Biochemist: The target is an ArsR/SmtB family metalloregulatory transcription factor from Pseudomonadota: MDMKQMEKNSAQAVTVLKAMANERRLQILCLLLETELSVGQLSQQLDLSQSALSQHLAWLRRDGLVDTRKEAQTVYYSLKSREVKALIAVLHQLYCE

The starting binder is an antibody Fv: VH: QVQLQQSGAELVRPGTSVKISCKASGYNFAKSYMGWVKQRPGHGLEWIGDILPGVGATNYNEKFKGKATLTADTSSSTAYMQLSSLTSEDSAVYFCATGKLVLKYWGQGTTLTVSS VL: DIQMTQSSSSFSVSLGDRTTITCKASEDVYGVVAWFQQKPGNAPRLLISGFGKLQTGVPSRFSGSGSGKDYTLSITSLQTEDVATYYCQQSLVKPYTFGGGTKLEIK

Here is the predicted structure of the unmutated complex.
Amino acid sequence: MDMKQMEKNSAQAVTVLKAMANERRLQILCLLLETELSVGQLSQQLDLSQSALSQHLAWLRRDGLVDTRKEAQTVYYSLKSREVKALIAVLHQLYCE
Amino acid sequence: QVQLQQSGAELVRPGTSVKISCKASGYNFAKSYMGWVKQRPGHGLEWIGDILPGVGATNYNEKFKGKATLTADTSSSTAYMQLSSLTSEDSAVYFCATGKLVLKYWGQGTTLTVSS
Amino acid sequence: DIQMTQSSSSFSVSLGDRTTITCKASEDVYGVVAWFQQKPGNAPRLLISGFGKLQTGVPSRFSGSGSGKDYTLSITSLQTEDVATYYCQQSLVKPYTFGGGTKLEIK
Repeated sequence: MDMKQMEKNSAQAVTVLKAMANERRLQILCLLLETELSVGQLSQQLDLSQSALSQHLAWLRRDGLVDTRKEAQTVYYSLKSREVKALIAVLHQLYCE
Repeated sequence: QVQLQQSGAELVRPGTSVKISCKASGYNFAKSYMGWVKQRPGHGLEWIGDILPGVGATNYNEKFKGKATLTADTSSSTAYMQLSSLTSEDSAVYFCATGKLVLKYWGQGTTLTVSS
Repeated sequence: DIQMTQSSSSFSVSLGDRTTITCKASEDVYGVVAWFQQKPGNAPRLLISGFGKLQTGVPSRFSGSGSGKDYTLSITSLQTEDVATYYCQQSLVKPYTFGGGTKLEIK
């Protein structure tokens, strides 16, 4: 692996880690670990306003941790990859059990 | 302490429906997934699906779509699984189980016998 | 769906011996594998959660290891109360899936 590829891989990892470095964003990611959820469902589960939640979801989406799926008039959020799921599962296992 | 108490054994005829209950205590029922597992003699364990009671979000194993319907009542902290169009293949012990990312706490099991 | 395969359905082990039970996933499950013990008439008991984490109240003679697709449950110094059926399970992707089970018997 050359130096340019190492720098690109490290930057991608740092972006994911920075996006996860927030208590509310970790809580969102933990809830999405098991299923997709809408903003309203996440808001109800976290007792967090939809406006505050949307700001966190925008960050997570921008940095590639979550994807969206539209069904009728509802937008559902899910974790983007198995790698993100595995990372969240490790953190959950170490600190939330 | 987390406890899951399931409804009693059922003996039913083919073609009917049954509803098995799982009453939970000792944790936040609305914010934790409740899963359901089927065990037939000699067939091991099969995950049926789960429900997040506070919002009603469900996940089903494709094998059980149309067979099982999962619901929950947060006011009574009780999860339900309805099994429809019963056949002898549905004869099994059914467990409810909960935990974060893992099925840590299990009910005692409900034996369903489908007999003509 | 991710299949979990336990190649041995049963085998006999002497008291006090070390034994291992293997489980192979059809896809990488990144260490998110649990192990359950079940005795006749009882619900499964969680022994090991993801990444080899031993559950409270489970004897330290049990351990879980593995990576990628290949996972093992180890029991050192087998005791009579360890006679049971053991299941692996992946919980990374729904539907969660179990191995077919491995029954331990005493020689």

Where do they meet?

Structural biologist: On a mostly helical surface. The heavy chain (HC) covers target E34, T35 and the stretch from Q41 to D47. The light chain (LC) lies along R82 to E97 and also reaches E34. Binder residues carry HC or LC, unprefixed ones are the target's, and numbering runs sequentially along each chain. All structures and outcomes here are computed, so read every binding effect as a prediction rather than a measurement.

Biochemist: Call the best design so far the reference. In the model, does LC V32L tighten or loosen the complex?

Structural biologist: Neither appreciably. The longer leucine rests against A89, which valine only grazes, but LC F51 loses its packing on A89 and Q93, and LC K53 loses a hydrogen bond. These changes may cancel. The starting design remains the reference.

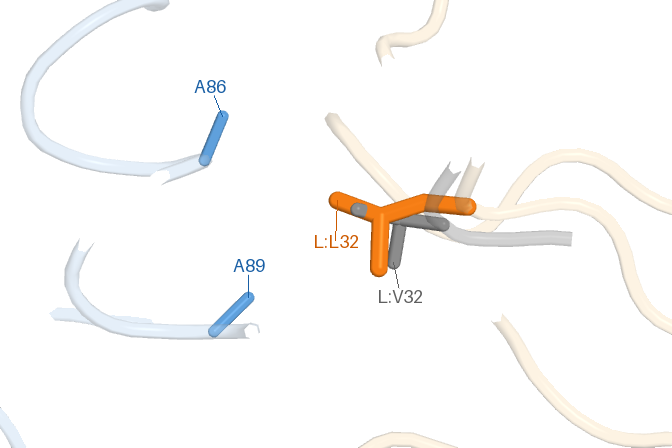
LC V32L near target A86 and A89, with the old side chain gray, the new one orange and target residues blue. Only one of the repeated predictions is pictured each time, with dashes for its possible hydrogen bonds; the text goes by what most predictions agree on, which may be fewer bonds.

Biochemist: With HC L101S and LC K94L, is binding tightened or loosened?

Structural biologist: Seemingly neither, by the prediction, so neither is kept. Serine trades leucine's contacts with L33, E34 and A89 for packing against H92 and a hydrogen bond to E97. LC L94 gives up lysine's salt bridge and hydrogen bond to E34. New contacts, including a hydrogen bond from HC Y33 to the L31 backbone, may compensate.

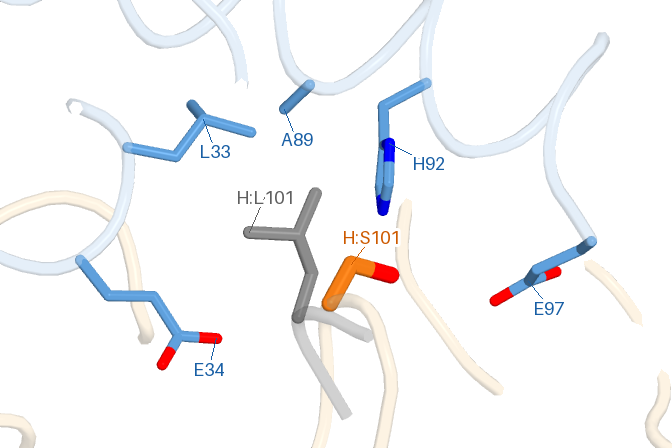
HC L101S with target L33, E34, A89, H92 and E97.

Biochemist: Rate HC L101F with LC L92Y as positive, negative or null for affinity.

Structural biologist: Predicted null, and the reference stands. Phenylalanine keeps L33 and E34 and exchanges A89 for H92 and Q93. Tyrosine keeps A86 and exchanges R82 and K85 for A89. The rings seem to redistribute packing without improving it.

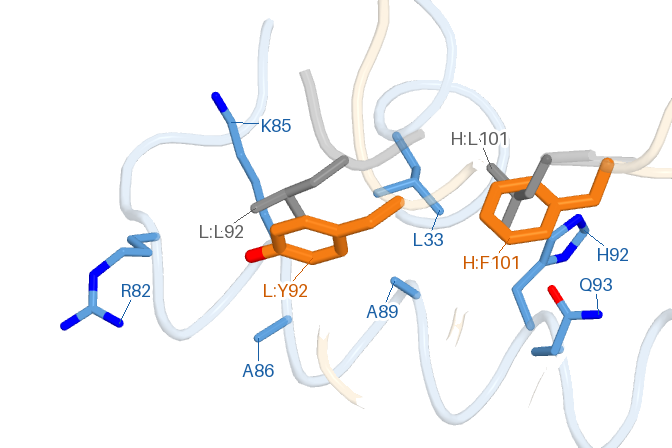
HC L101F and LC L92Y with target L33, R82, K85, A86, A89, H92 and Q93.

Biochemist: Is the variant with HC V102S and LC G50T better, worse or the same as the reference?

Structural biologist: About the same in predicted binding, so both are dropped. Serine loses a marginal contact with E97. Threonine retains the backbone hydrogen bond to Q93 and adds one through its hydroxyl, perhaps offset by LC K53 losing its bond to the Q93 backbone.

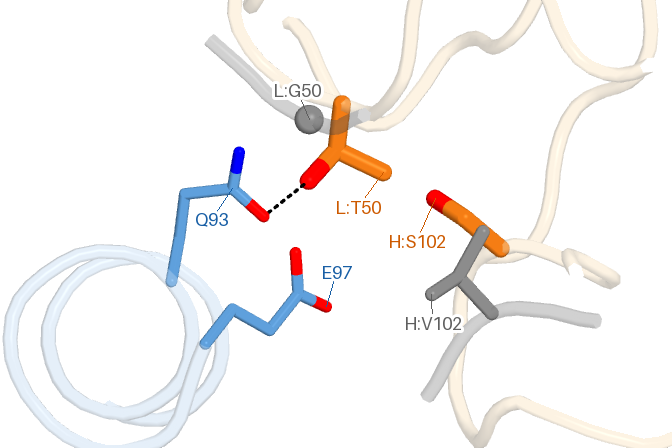
LC G50T and HC V102S with target Q93 and E97.

Biochemist: Does LC S49I improve complementarity at the interface?

Structural biologist: No, modelled binding is essentially unchanged, and serine stays. This framework residue hydrogen-bonds to Q93, whereas isoleucine only brushes Q93 and E97. That bond appears dispensable.

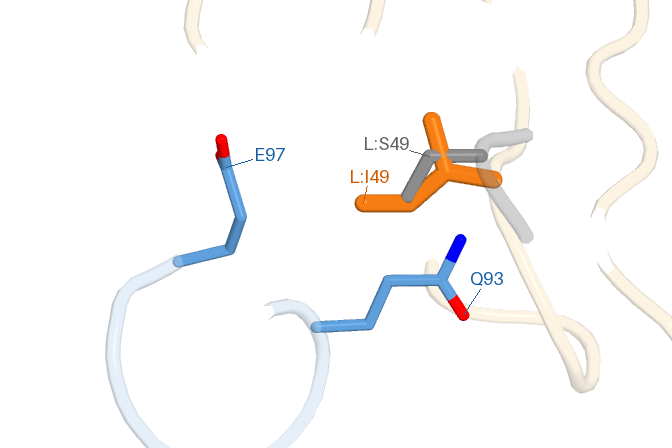
LC S49I with target Q93 and E97.

Biochemist: Does LC V93S make this a weaker binder?

Structural biologist: No, expected binding is about level, and the reference holds. Valine in CDR-L3 lies against R82, while serine merely skims K85, so that packing probably contributes little.

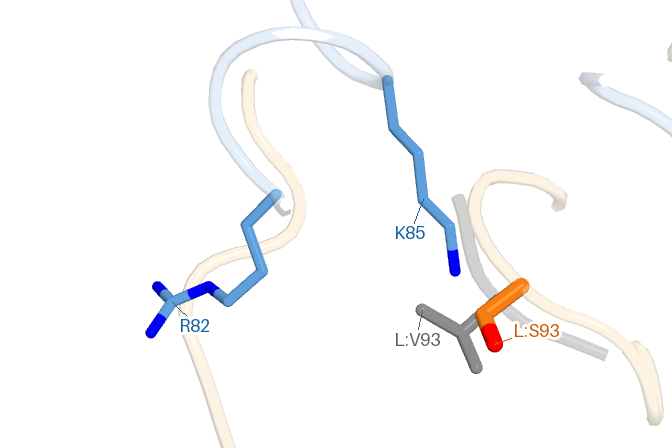
LC V93S with target R82 and K85.

Biochemist: In the model, do HC G54N and HC A57V tighten or loosen the complex?

Structural biologist: They tighten the modelled complex, and this CDR-H2 pair enters the reference. Glycine bonds to Q44 through its own backbone. Asparagine brings an amide that hydrogen-bonds to the Q44 backbone and to Q45. Valine, like alanine, makes only glancing contact with T35, L37 and Q41. HC K31 also gains a backbone bond to Q45. A richer polar network is a plausible cause, though the trial does not separate the mutations.

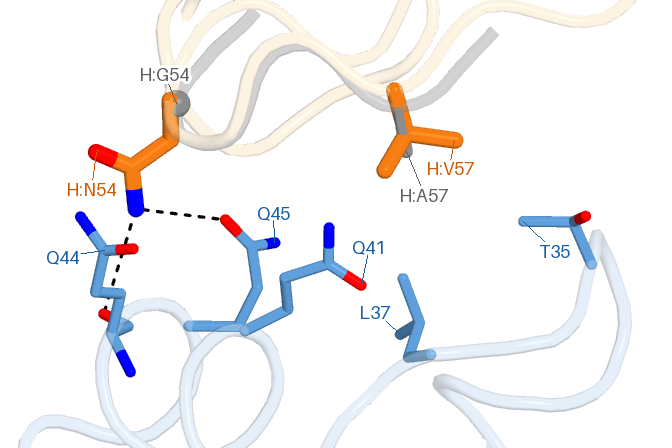
HC A57V and HC G54N with target T35, L37, Q41, Q44 and Q45.

Biochemist: With LC Y30K and LC V32L, is binding tightened or loosened?

Structural biologist: Tightened, by the look of the prediction, and both CDR-L1 mutations carry forward. Lysine gives up tyrosine's contact with R82 but still lies against E83 and A86, replacing the hydrogen bond to E83 with a salt bridge. Leucine again reaches A89. Since LC V32L alone makes no clear difference in the starting design, the charge pairing or the combination probably matters.

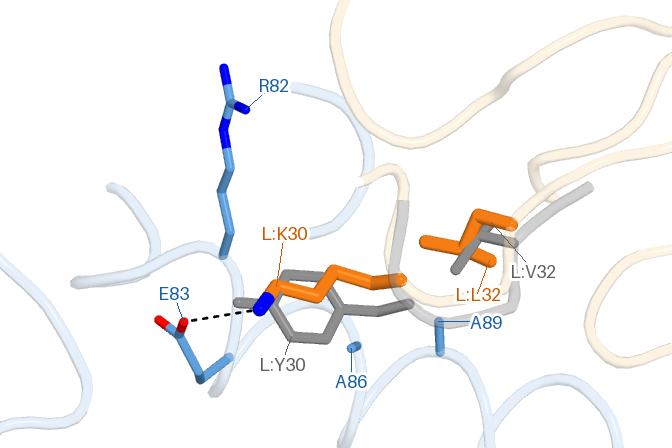
LC Y30K and LC V32L with target R82, E83, A86 and A89.

Biochemist: Is LC F51Y positive, negative or null for affinity?

Structural biologist: Most likely null, as computed, so phenylalanine stays. Tyrosine preserves the packing on A89 and V90, adds Q93 and hydrogen-bonds to the A86 backbone. The cost of stripping water from its hydroxyl may absorb the benefit.

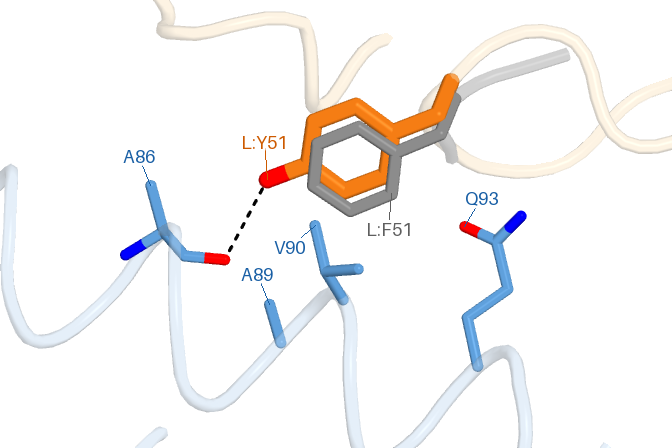
LC F51Y with target A86, A89, V90 and Q93.

Biochemist: Is HC Y33Q better, worse or the same as the reference?

Structural biologist: Better in predicted binding, and it becomes the reference. Tyrosine in CDR-H1 contacts E34 and T35, and glutamine only E34, which does not itself explain a gain. However, HC V57 now settles against T35, while HC K100 meets E34 and hydrogen-bonds to the C30 backbone. Removing the ring may let neighbouring loops fit more closely.

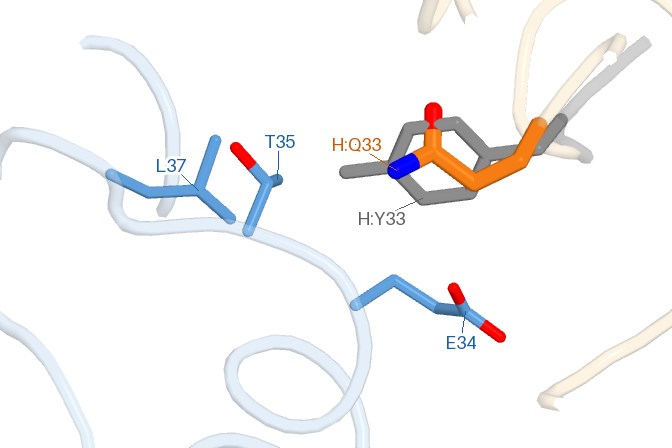
HC Y33Q with target E34, T35 and L37.

Biochemist: Does LC E27R improve complementarity?

Structural biologist: No, predicted binding worsens, so glutamate stays. Its salt bridge with R82 gives way to two positive charges close together, and lost attraction plus repulsion is the likely cause.

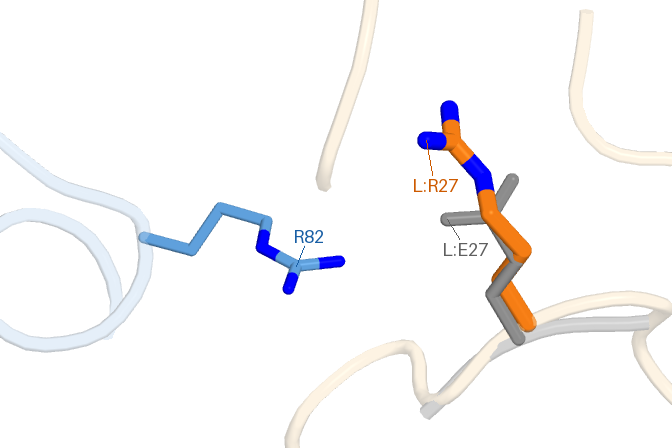
LC E27R with target R82.

Biochemist: Do HC N59Y and LC E27F make this a weaker binder?

Structural biologist: Yes, weaker in the model, and both are discarded. Asparagine's hydrogen bond to T35 and glutamate's salt bridge to R82 disappear, and neither ring finds a lasting contact. LC K94 also loses its salt bridge to E34. Any of these losses could contribute.

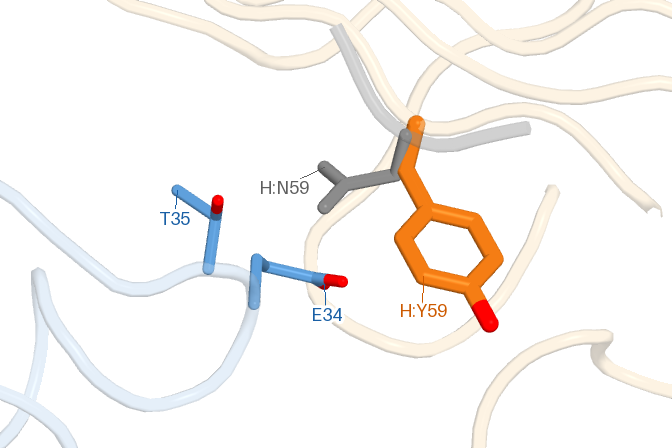
HC N59Y with target E34 and T35.

Biochemist: Do HC G99M and LC S91D tighten or loosen the modelled complex?

Structural biologist: Neither; the prediction hardly moves, and the reference stands. Methionine, despite its length, only grazes E34, as glycine does. Aspartate loses serine's backbone hydrogen bond to K85 and forms no salt bridge with it. A nearby opposite charge is apparently not enough.

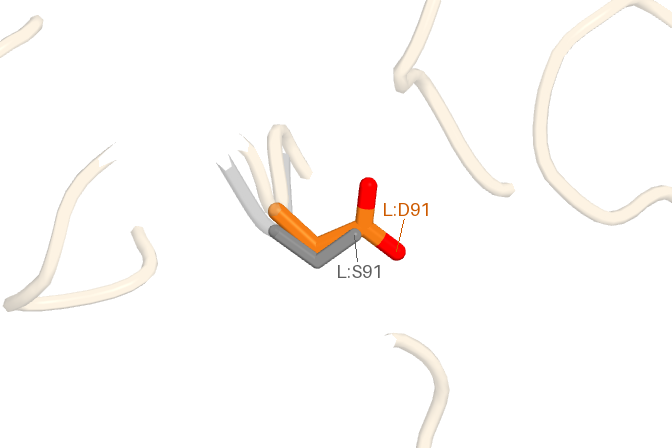
LC S91D, with no target residue near enough to be drawn.

Biochemist: With HC Q33Y and HC V57H, is binding tightened or loosened?

Structural biologist: Greatly loosened, according to the prediction, so neither is kept. Tyrosine regains T35, histidine keeps T35 but loses valine's contact with Q41, and HC K100 comes off E34. Undoing the favourable glutamine probably explains part of the drop. Two rings beside T35 may also crowd each other, but histidine's share is not isolated.

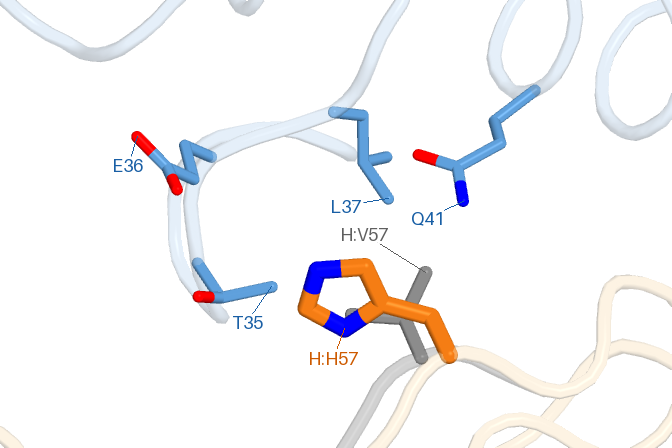
HC V57H with target T35, E36, L37 and Q41.

Biochemist: Rate HC N59K with LC G50S as positive, negative or null for affinity.

Structural biologist: Null is the expectation, leaving the reference in place. Lysine loses the hydrogen bond to T35, serine loses the backbone bond to Q93, and the salt bridge from LC K94 to E34 breaks. The same T35 and E34 losses accompany HC N59Y with LC E27F, which hints that losing the R82 salt bridge is what hurts that pair.

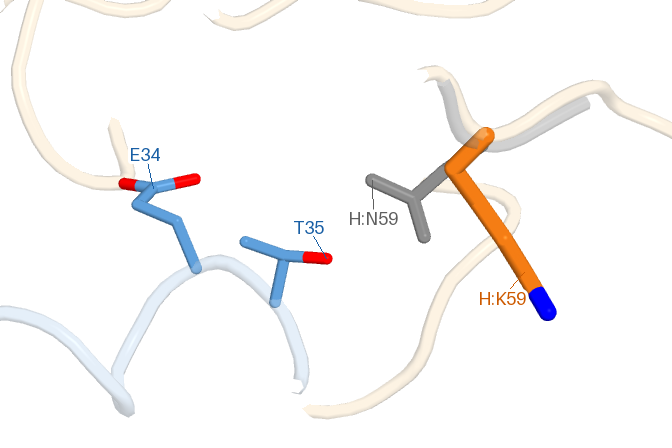
HC N59K with target E34 and T35.

Biochemist: Which design is best overall?

Structural biologist: The one carrying HC Y33Q, HC G54N, HC A57V, LC Y30K and LC V32L: VH: QVQLQQSGAELVRPGTSVKISCKASGYNFAKSQMGWVKQRPGHGLEWIGDILPNVGVTNYNEKFKGKATLTADTSSSTAYMQLSSLTSEDSAVYFCATGKLVLKYWGQGTTLTVSS VL: DIQMTQSSSSFSVSLGDRTTITCKASEDVKGLVAWFQQKPGNAPRLLISGFGKLQTGVPSRFSGSGSGKDYTLSITSLQTEDVATYYCQQSLVKPYTFGGGTKLEIK

It is predicted to bind far better than the start, and its interface is modelled with confidence.

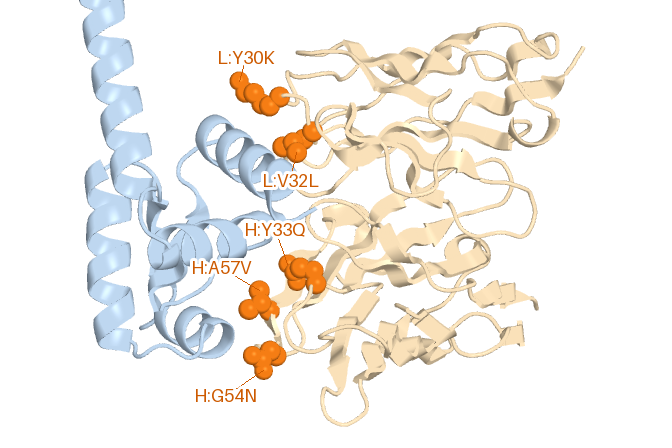
The whole final complex, with the target pale blue, the binder pale orange and side chains that differ from the start as orange spheres.

Biochemist: So what does this target want from a binder?

Structural biologist: The predictions favour matched charges at its adjacent R82 and E83, supplied by acidic LC E27 and basic LC K30. Further along that helix, hydrophobic LC L32, LC F51 and HC L101 cover the patch around A89. Across the site, they favour an amide at HC N54 for Q45, together with compact HC V57 against T35 and Q41. Beside E34, glutamine is preferred to tyrosine at HC position 33, with HC K100, LC K94 and LC Y96 also engaging that glutamate.

They disfavour a positive charge facing R82, rings replacing both LC E27 and HC N59, and especially rings at both HC positions 33 and 57. Extra bulk or hydrogen bonds around Q93 bring no clear predicted gain.